# Recognition of a helical face on a Pseudomonas DUF3077 protein

A tyrosine stood out on the helical face of the target, a DUF3077 domain-containing protein from Pseudomonas, offering both a ring to pack against and a hydroxyl for hydrogen bonding. Opposite it lay a 64-residue minibinder.

Target sequence: MTAAPTVADVAAEAEFQLMVCKENLEWMAALAGAIHLSHTQDGGRTADALANLAKYLEDTNFGDVEHQIKHFRKTYEENSAPQKATTRNRGAGGAA

Starting binder: PGVEHFARRMLERAGRDTRSVELAIEALEALRDLVRNMGDGASAADTQAGVELARFQLARNRAQ

Here is the predicted structure of the unmutated complex.
Amino acid sequence: MTAAPTVADVAAEAEFQLMVCKENLEWMAALAGAIHLSHTQDGGRTADALANLAKYLEDTNFGDVEHQIKHFRKTYEENSAPQKATTRNRGAGGAA
Amino acid sequence: PGVEHFARRMLERAGRDTRSVELAIEALEALRDLVRNMGDGASAADTQAGVELARFQLARNRAQ
């Protein structure tokens, strides 16, 4: 299970993760709207509960973006770096 | 998208975490009451659907 991913595989994975991020942003925007509504309608009473939920979700469920960033950075590094075996000596060893 | 949609998404991704579900129920019940007090029955019904999803998930979690 160590075959290198294709460009298409990486692009499909990135598209999926970007769609997830877009949905998370939509979720947070809706929550911010509800918090604002609470401020205008019940003096902020409901906003505390909504903010607690938003913070908890950000810390647990929606915070996966950092993990995805690290994942794609690792994919980039593994597929743009020379393999363990020397692939070439970079300009006939000039850089050595 | 409505409140039920966002509740469903949260529960699909964090519903196994009982604390998330408890927080969601508290927030959703408060929001339902707020929008009902404003006279927005459609939003109250939508939010109530989210409450019901969360309470079902809580019962499922506690049965574990």
């Amino acid at each position: 299970m160590t075959a290198a991913p294709t460009v298409a595989d990486v692009a499909a994975e990135a598209e999926f993760q970007l769609m997830v991020c877009k949905e998370n942003l939509e979720w947070m925007a809706a929550l911010a709207g509800a918090i604002h509504l609470s401020h205008t309608q019940d003096g902020g009473r409901t906003a505390d509960a909504l903010a607690n939920l938003a913070k908890y979700l950000e810390d647990t469920n929606f915070g996966d973006v950092e993990h995805q960033i690290k994942h794609f950075r690792k994919t980039y590094e593994e597929n743009s770096a020379p393999q363990k075996a020397t692939t070439r000596n970079r300009g006939a060893g000039g850089a050595a | 998208p409505g409140v039920e949609h966002f509740a469903r998404r949260m529960l699909e991704r964090a519903g196994r975490d009982t604390r998330s579900v408890e927080l969601a129920i508290e927030a959703l019940e408060a929001l339902r009451d707020l929008v009902r007090n404003m006279g927005d029955g459609a939003s109250a019904a939508d939010t109530q659907a989210g409450v019901e999803l969360a309470r079902f998930q809580l019962a499922r979690n506690r049965a574990q």

Every structure and effect described here was computed by a predictive model, not measured.

In the starting complex, the binder's helix 1 lay across the target's W27 and its polar neighbours. A loop and the beginning of helix 2 met the tyrosine, Y56, and helix 2 continued past the target's L53 to L37. Each step mutated the baseline, the best design so far, and its mutations were carried forward only if the variant ranked higher.

## The target's W27, L37 and L53

Step 1 combined F6L and M38F, which seemed to diminish predicted affinity greatly. The binder's F6, in helix 1, had packed against the target's E26, W27 and A30, with a backbone hydrogen bond to W27. Its M38, in helix 2, had rested on the target's L37 and Q41. The variant could not be placed with confidence, so the cost of losing one ring or adding another remained conjecture.

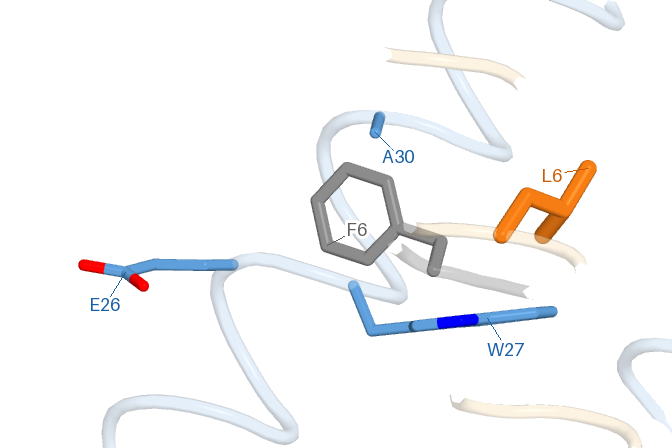
F6L is laid onto the earlier pose, with the old side chain gray, the new one orange and the target's E26, W27 and A30 blue. In every panel, a dashed line is a polar contact in that particular model; the text follows the consensus of the predictions, so the two can differ.

Step 2 made F6Y, R19H and L31I, and versus the baseline this variant was predicted to be the weaker binder. It added a hydroxyl to the ring beside the target's W27. In helix 2 it replaced an arginine lying on the target's Y56 and a leucine that only grazed the target's A34 and T46. No reliable pose emerged to separate these effects.

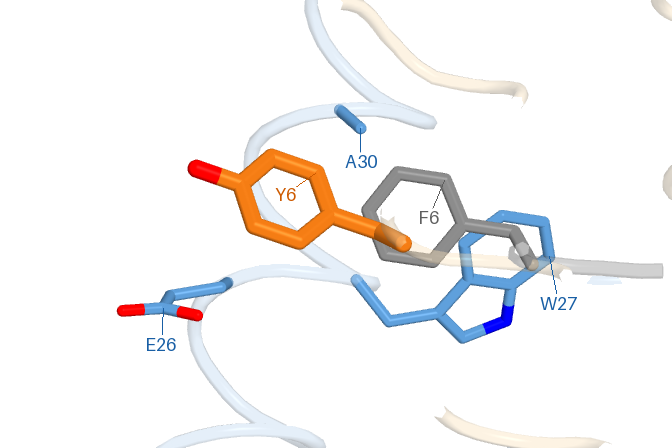
F6Y is shown beside the target's E26, W27 and A30.

With L34Y and M38Y included, the binder of step 3 was expected to underperform the baseline. Its L34, in helix 2, had nestled among the target's L37, S38, Q41, D42 and T46, with M38 a turn farther along the binder. Two bulky rings may have crowded this end of the site, although their placement was uncertain.

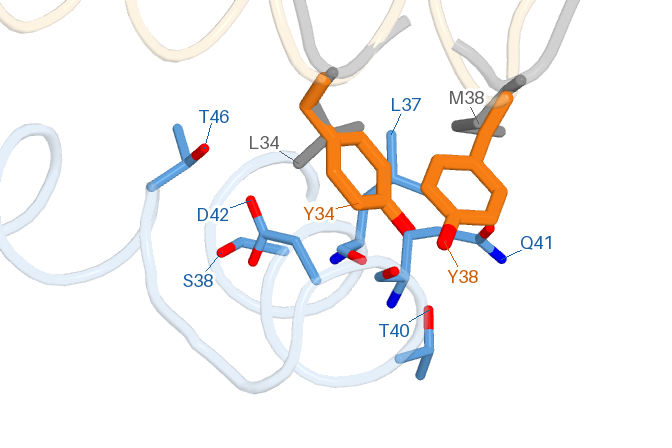
L34Y and M38Y are laid onto the earlier pose near the target's L37, S38, Q41, D42 and T46.

In step 4, modelling suggested that A24Y hindered recognition of the target. The binder's A24 had pointed its methyl group from helix 2 toward the target's L53. The variant had no dependable pose, but a large, rigid ring with a polar tip plausibly fitted this hydrophobic spot poorly.

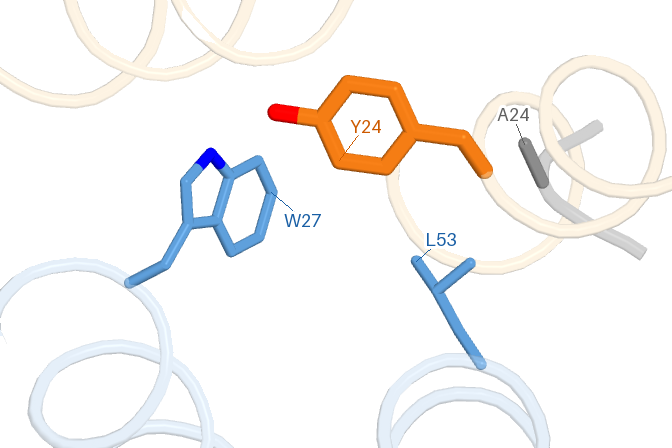
A24Y appears with the target's W27 and L53.

## Helix 1 and the target's polar margin

Step 5 paired R13V with V35L, which appeared to lower computed affinity. The binder's R13, in helix 1, had hydrogen-bonded to the target's N24 and N61 and leaned on F62, whereas its V35, in helix 2, had scarcely reached the target's L37. A valine side chain cannot donate hydrogen bonds, which offered a possible explanation, though the new contacts were unresolved.

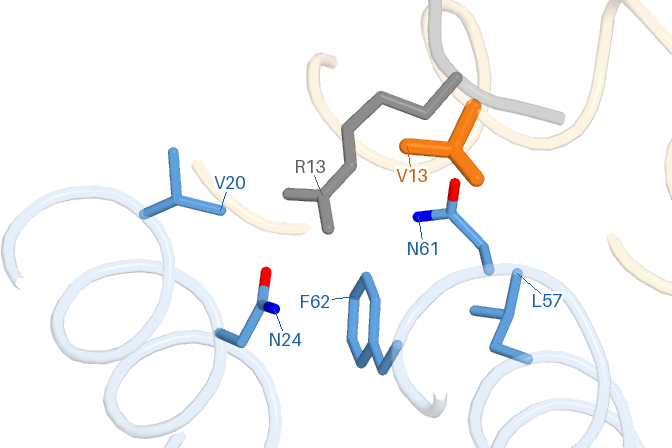
R13V is laid onto the earlier pose among the target's V20, N24, L57, N61 and F62.

Step 6 introduced R13M, S20T and M38R, giving a weaker predicted binder than the baseline. Methionine kept much of arginine's length without its hydrogen-bonding head. Threonine added a branch in helix 2 beside the target's Y56, and the new arginine put a charge where methionine had covered the target's L37. Without a trustworthy pose, any of these could have been responsible.

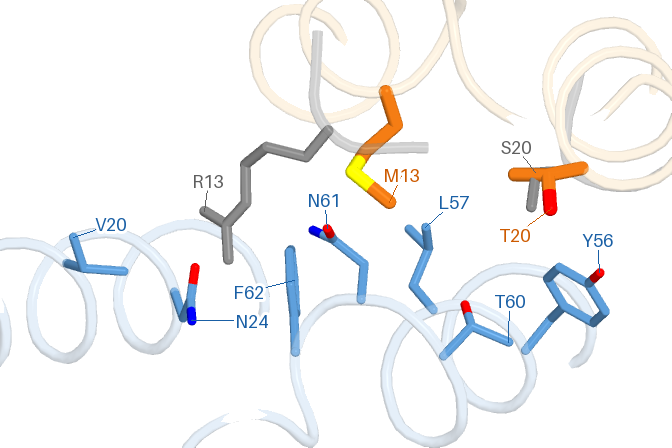
R13M and S20T are laid onto the earlier pose near the target's N24, Y56, L57 and N61.

Carrying G2D and F6I, the binder of step 7 was expected to fall short of the baseline. Its G2, in a loop, had made no lasting contact with the target. Suspicion therefore fell on exchanging a flat ring for branched isoleucine against the target's W27, but the mutations were not separated and the bound arrangement was unclear.

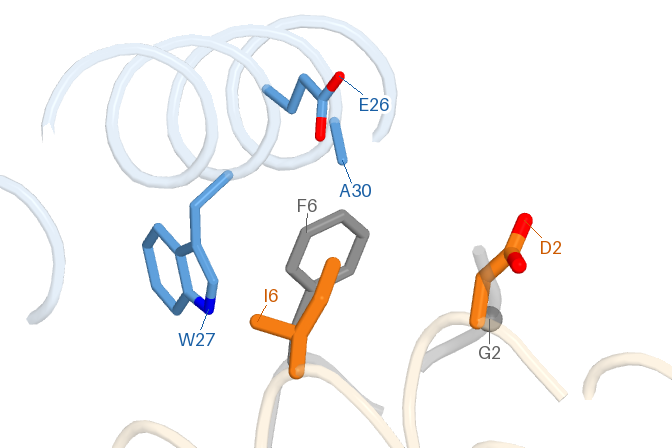
F6I and G2D are laid onto the earlier pose, with the target's E26, W27 and A30 drawn.

For step 8, the model indicated that F6M, R9K and R13V together impaired recognition. The binder's R9 had formed a salt bridge with the target's E23, and lysine kept that charge on a shorter side chain. Helix 1 also gave up its phenylalanine ring and the hydrogen-bond donors at position 13, perhaps too much at once. No convincing complex was obtained.

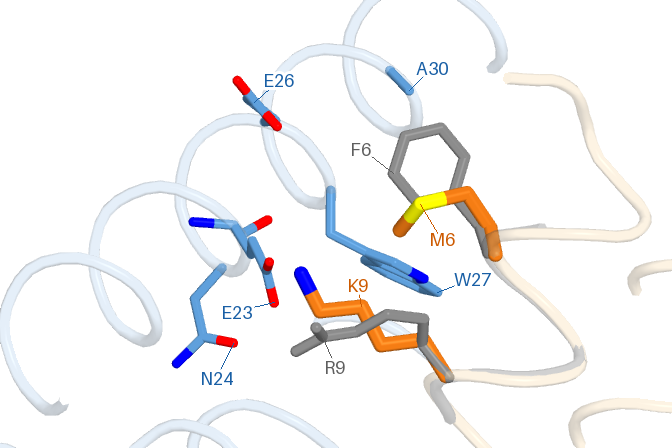
F6M and R9K are laid onto the earlier pose beside the target's E23, N24, E26, W27 and A30.

## The contact face of helix 2

In step 9, R19K and M38R seemed to reduce predicted affinity. The first kept a positive charge beside the target's Y56, while the second introduced one by the target's L37 and Q41. Charge against a leucine looked the likelier liability, an inference from chemistry alone because the pose was unsettled.

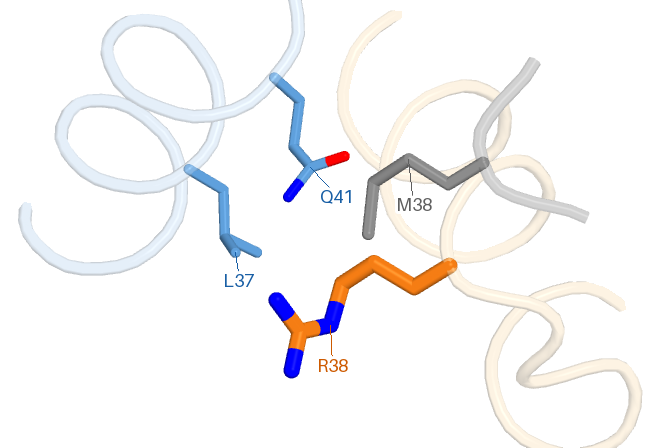
M38R is shown with the target's L37 and Q41.

Step 10 brought together F6M, A24L and L34M, and against the baseline the variant was computed to bind more weakly. The positions had faced the target's W27, L53 and L37, respectively, and all stayed hydrophobic. Shape may thus have mattered beyond oiliness, but no firm structure showed where the fit suffered.

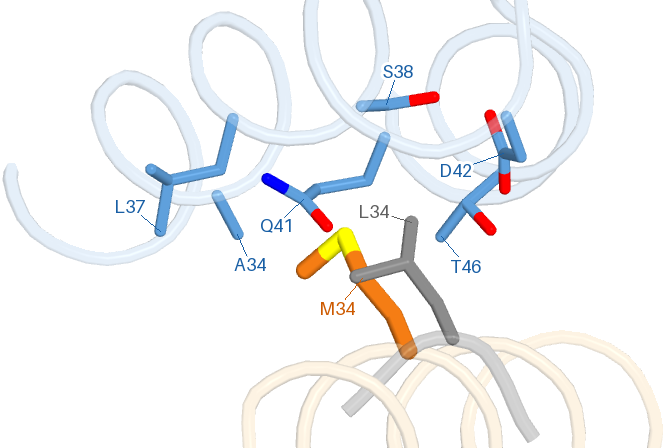
L34M appears among the target's A34, L37, S38, Q41, D42 and T46.

With L34A alone, the binder of step 11 was expected to trail the baseline. Alanine lacked the branched end that had reached between the target's L37 and T46. Lost packing was the simplest reading, although the variant's position was uncertain.

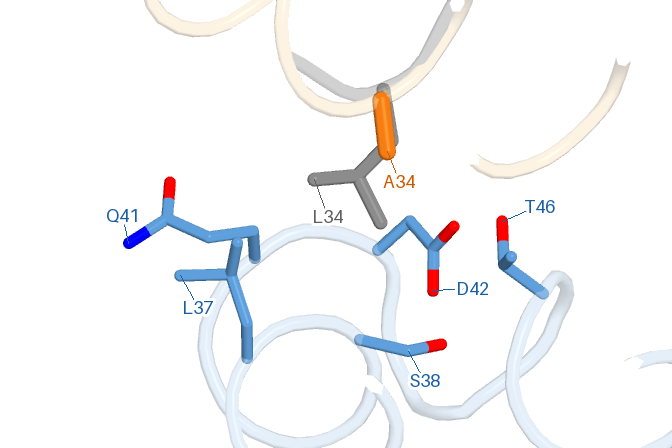
L34A is laid onto the earlier pose by the target's L37, S38, Q41, D42 and T46.

In step 12, modelling suggested that L34Y by itself hampered recognition, again without a reliable pose. Both shrinking and enlarging this binder residue had now carried a cost, implying that the surface between the target's L37 and T46 suited a medium-sized aliphatic side chain.

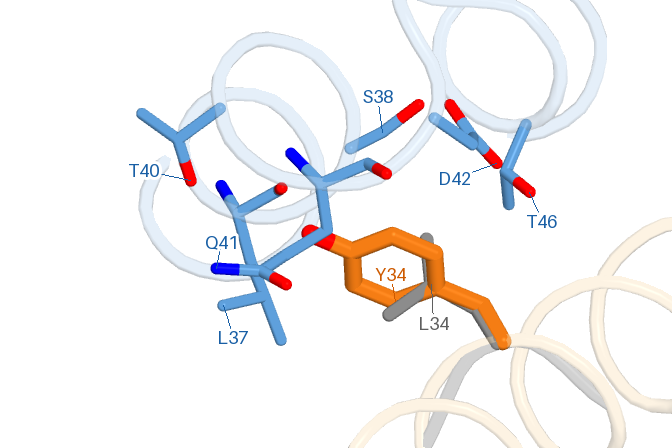
L34Y is laid onto the earlier pose by the target's L37, S38, T40, Q41, D42 and T46.

Step 13 made L23R, which appeared to diminish modelled affinity. The binder's L23 had lain against the target's Y56. Arginine can also associate with aromatic rings, but this position may have been too enclosed for a charge. Its new contacts could not be established, and the starting design remained the baseline.

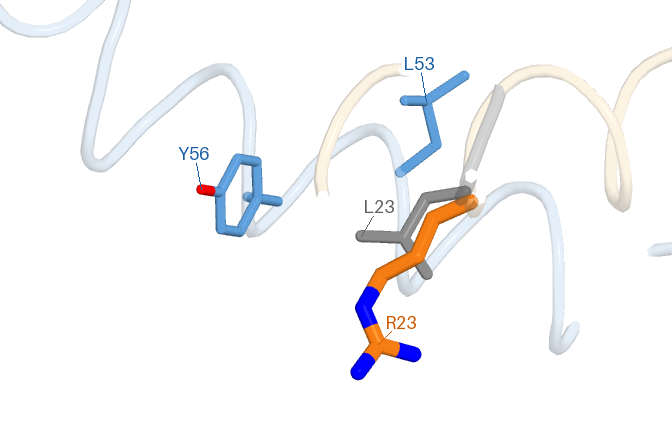
L23R is laid onto the earlier pose next to the target's L53 and Y56.

## The surroundings of the target's Y56

Step 14 made S20M, and versus the baseline this variant was predicted to be much the stronger binder. The serine, early in helix 2, had touched only the target's Y56, whereas methionine reached L57 as well. A long, flexible, nonpolar chain presumably filled hydrophobic space that serine had left open.

Elsewhere, the binder's M10 and L23 gained packing against the target's L53, and its R13 against the target's W27. The binder's F6 lost its backbone hydrogen bond, and its A27 lost touch with the target's A49. S20M entered the baseline.

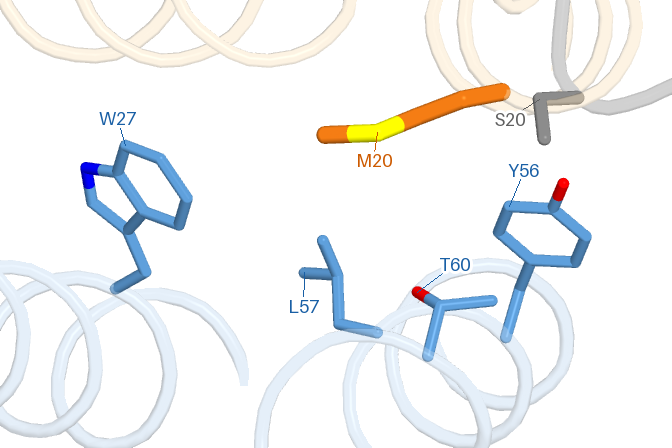
S20M is shown with the target's W27, Y56, L57 and T60.

With R13I and M20G included, the binder of step 15 was expected to fall far below this baseline. There, its R13 had made a salt bridge to the target's E23, a hydrogen bond to N24 and contact with W27; isoleucine merely rested against the target's N61. Glycine gave up the target's L57 and hardly met Y56.

The binder's A14 now touched that tyrosine, but its F6 and L23 lost the target's A30 and L53, respectively. Lost polar bonds and lost packing probably both contributed, and neither mutation was kept.

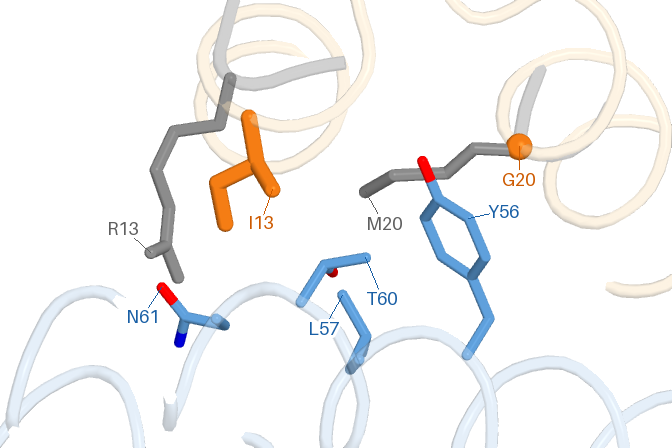
R13I and M20G are shown with the old binder laid onto the new pose, near the target's Y56, L57, T60 and N61.

For step 16, the model suggested that R19K and A24L enhanced recognition. Lysine lay on the target's Y56 as arginine had, and leucine only brushed the target's L53, as alanine did in the baseline. The binder's R9 gained contact with the target's W27, while its M10 lost the target's L53 and L57. These contacts did not readily explain the gain. Both mutations were carried forward, although each had earlier belonged to a lower-ranked combination.

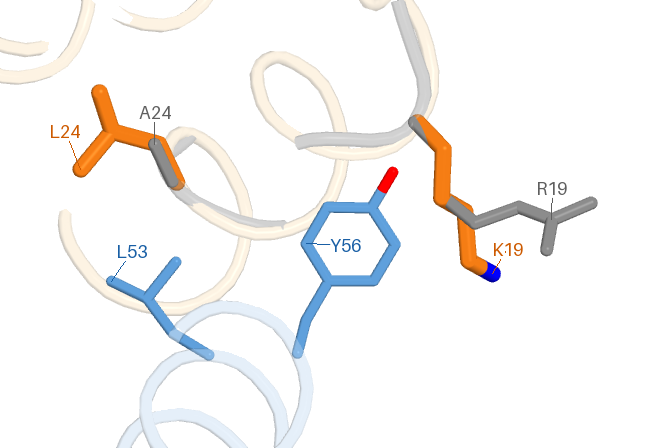
R19K and A24L appear beside the target's L53 and Y56.

In step 17, D17Y seemed to cut predicted affinity sharply. The binder's D17, in the loop between helices 1 and 2, had both hydrogen-bonded to the target's Y56 and packed against it. A compact carboxylate is a good partner for a tyrosine hydroxyl, and a bulky ring probably could not reproduce that geometry. The variant had no credible pose and was set aside.

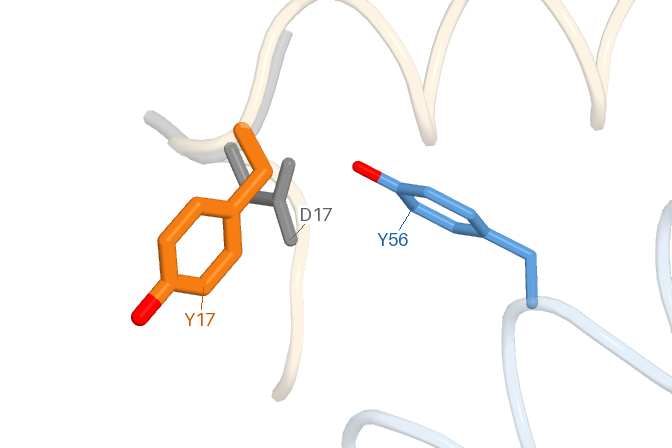
D17Y is shown with the target's Y56.

Step 18 combined R13W, M20I and L34T, yielding a far weaker predicted binder than the baseline. Tryptophan removed the charged group that had engaged the target's E23, N24 and N61. Isoleucine offered less reach toward the target's Y56 and L57, and threonine less nonpolar surface toward its L37 and T46. With the pose undetermined, the loss could not be apportioned, and the baseline stood.

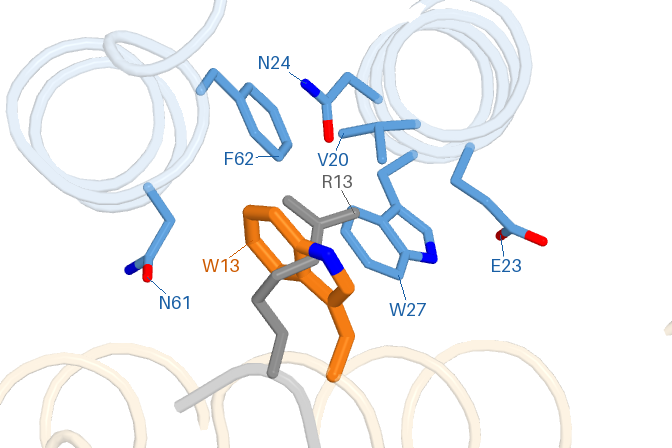
R13W appears among the target's V20, E23, N24, W27, N61 and F62.

Carrying A14Q, K19L and V35Y, the binder of step 19 was expected to outbind the baseline. In helix 1, alanine had made no steady contact, whereas glutamine hydrogen-bonded to the target's T60. Leucine preserved the packing against the target's Y56 without a charge, and tyrosine settled on the target's L37, which valine had only skimmed.

The binder's M10, L24 and A27 also gained packing against the target's L57, L53 and A49, respectively, while its L34 lost the target's D42. Broader coverage plausibly explained the improvement, though no single mutation could be credited. All three were retained.

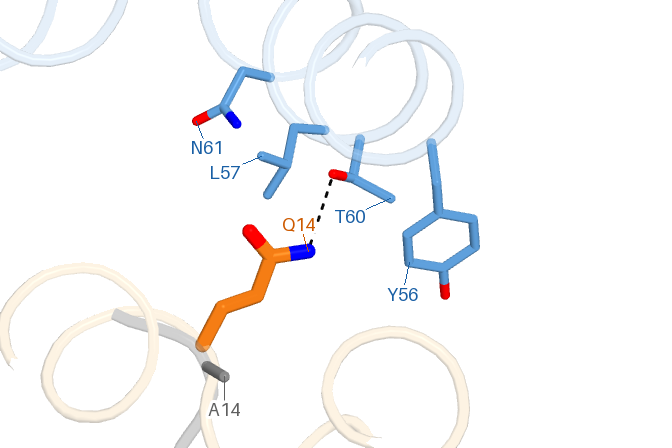
A14Q is shown with the target's Y56, L57, T60 and N61.

## The interface as a whole

The variant from step 19 ranked highest, far above the start in predicted binding. It differed from the start by A14Q, R19L, S20M, A24L and V35Y, and its interface was modelled with confidence.

Final binder: PGVEHFARRMLERQGRDTLMVELLIEALEALRDLYRNMGDGASAADTQAGVELARFQLARNRAQ

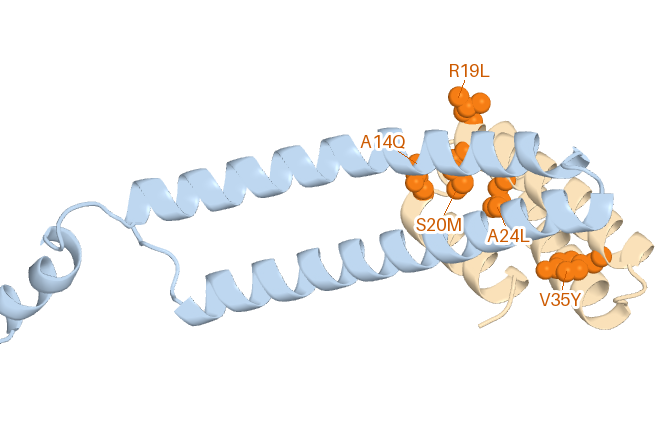
The whole final complex is shown with the target pale blue, the binder pale orange and the side chains that differ from the start as orange spheres.

The predictions favoured a binder that surrounded the target's Y56, with aspartate at binder position 17 for hydrogen bonding and nonpolar side chains at 19, 20 and 23. Methionine at 20, which also reached the target's L57, gave the only gain traceable to a single mutation.

On helix 1, the preferred design kept F6 and M10 against the target's W27. Its R9 and R13 paired with the target's E23, the latter also bonding to the target's N24 and N61, and its Q14 reached the target's T60. The evidence for these preferences came from combined mutations or from contacts alone. Along helix 2, the binder's L24 and A27 covered the target's L53, while its L34, Y35 and M38 gathered around the target's L37.

The predictions argued most directly against tyrosine at binder positions 17 and 24, arginine at 23, and either alanine or tyrosine at 34. Every variant that replaced the binder's F6, R13 or M38 also ranked lower, though always alongside other mutations. Overall, they favoured hydrophobic side chains matched in size to the target's aromatic and leucine surfaces, bordered by polar groups able to reach their partners.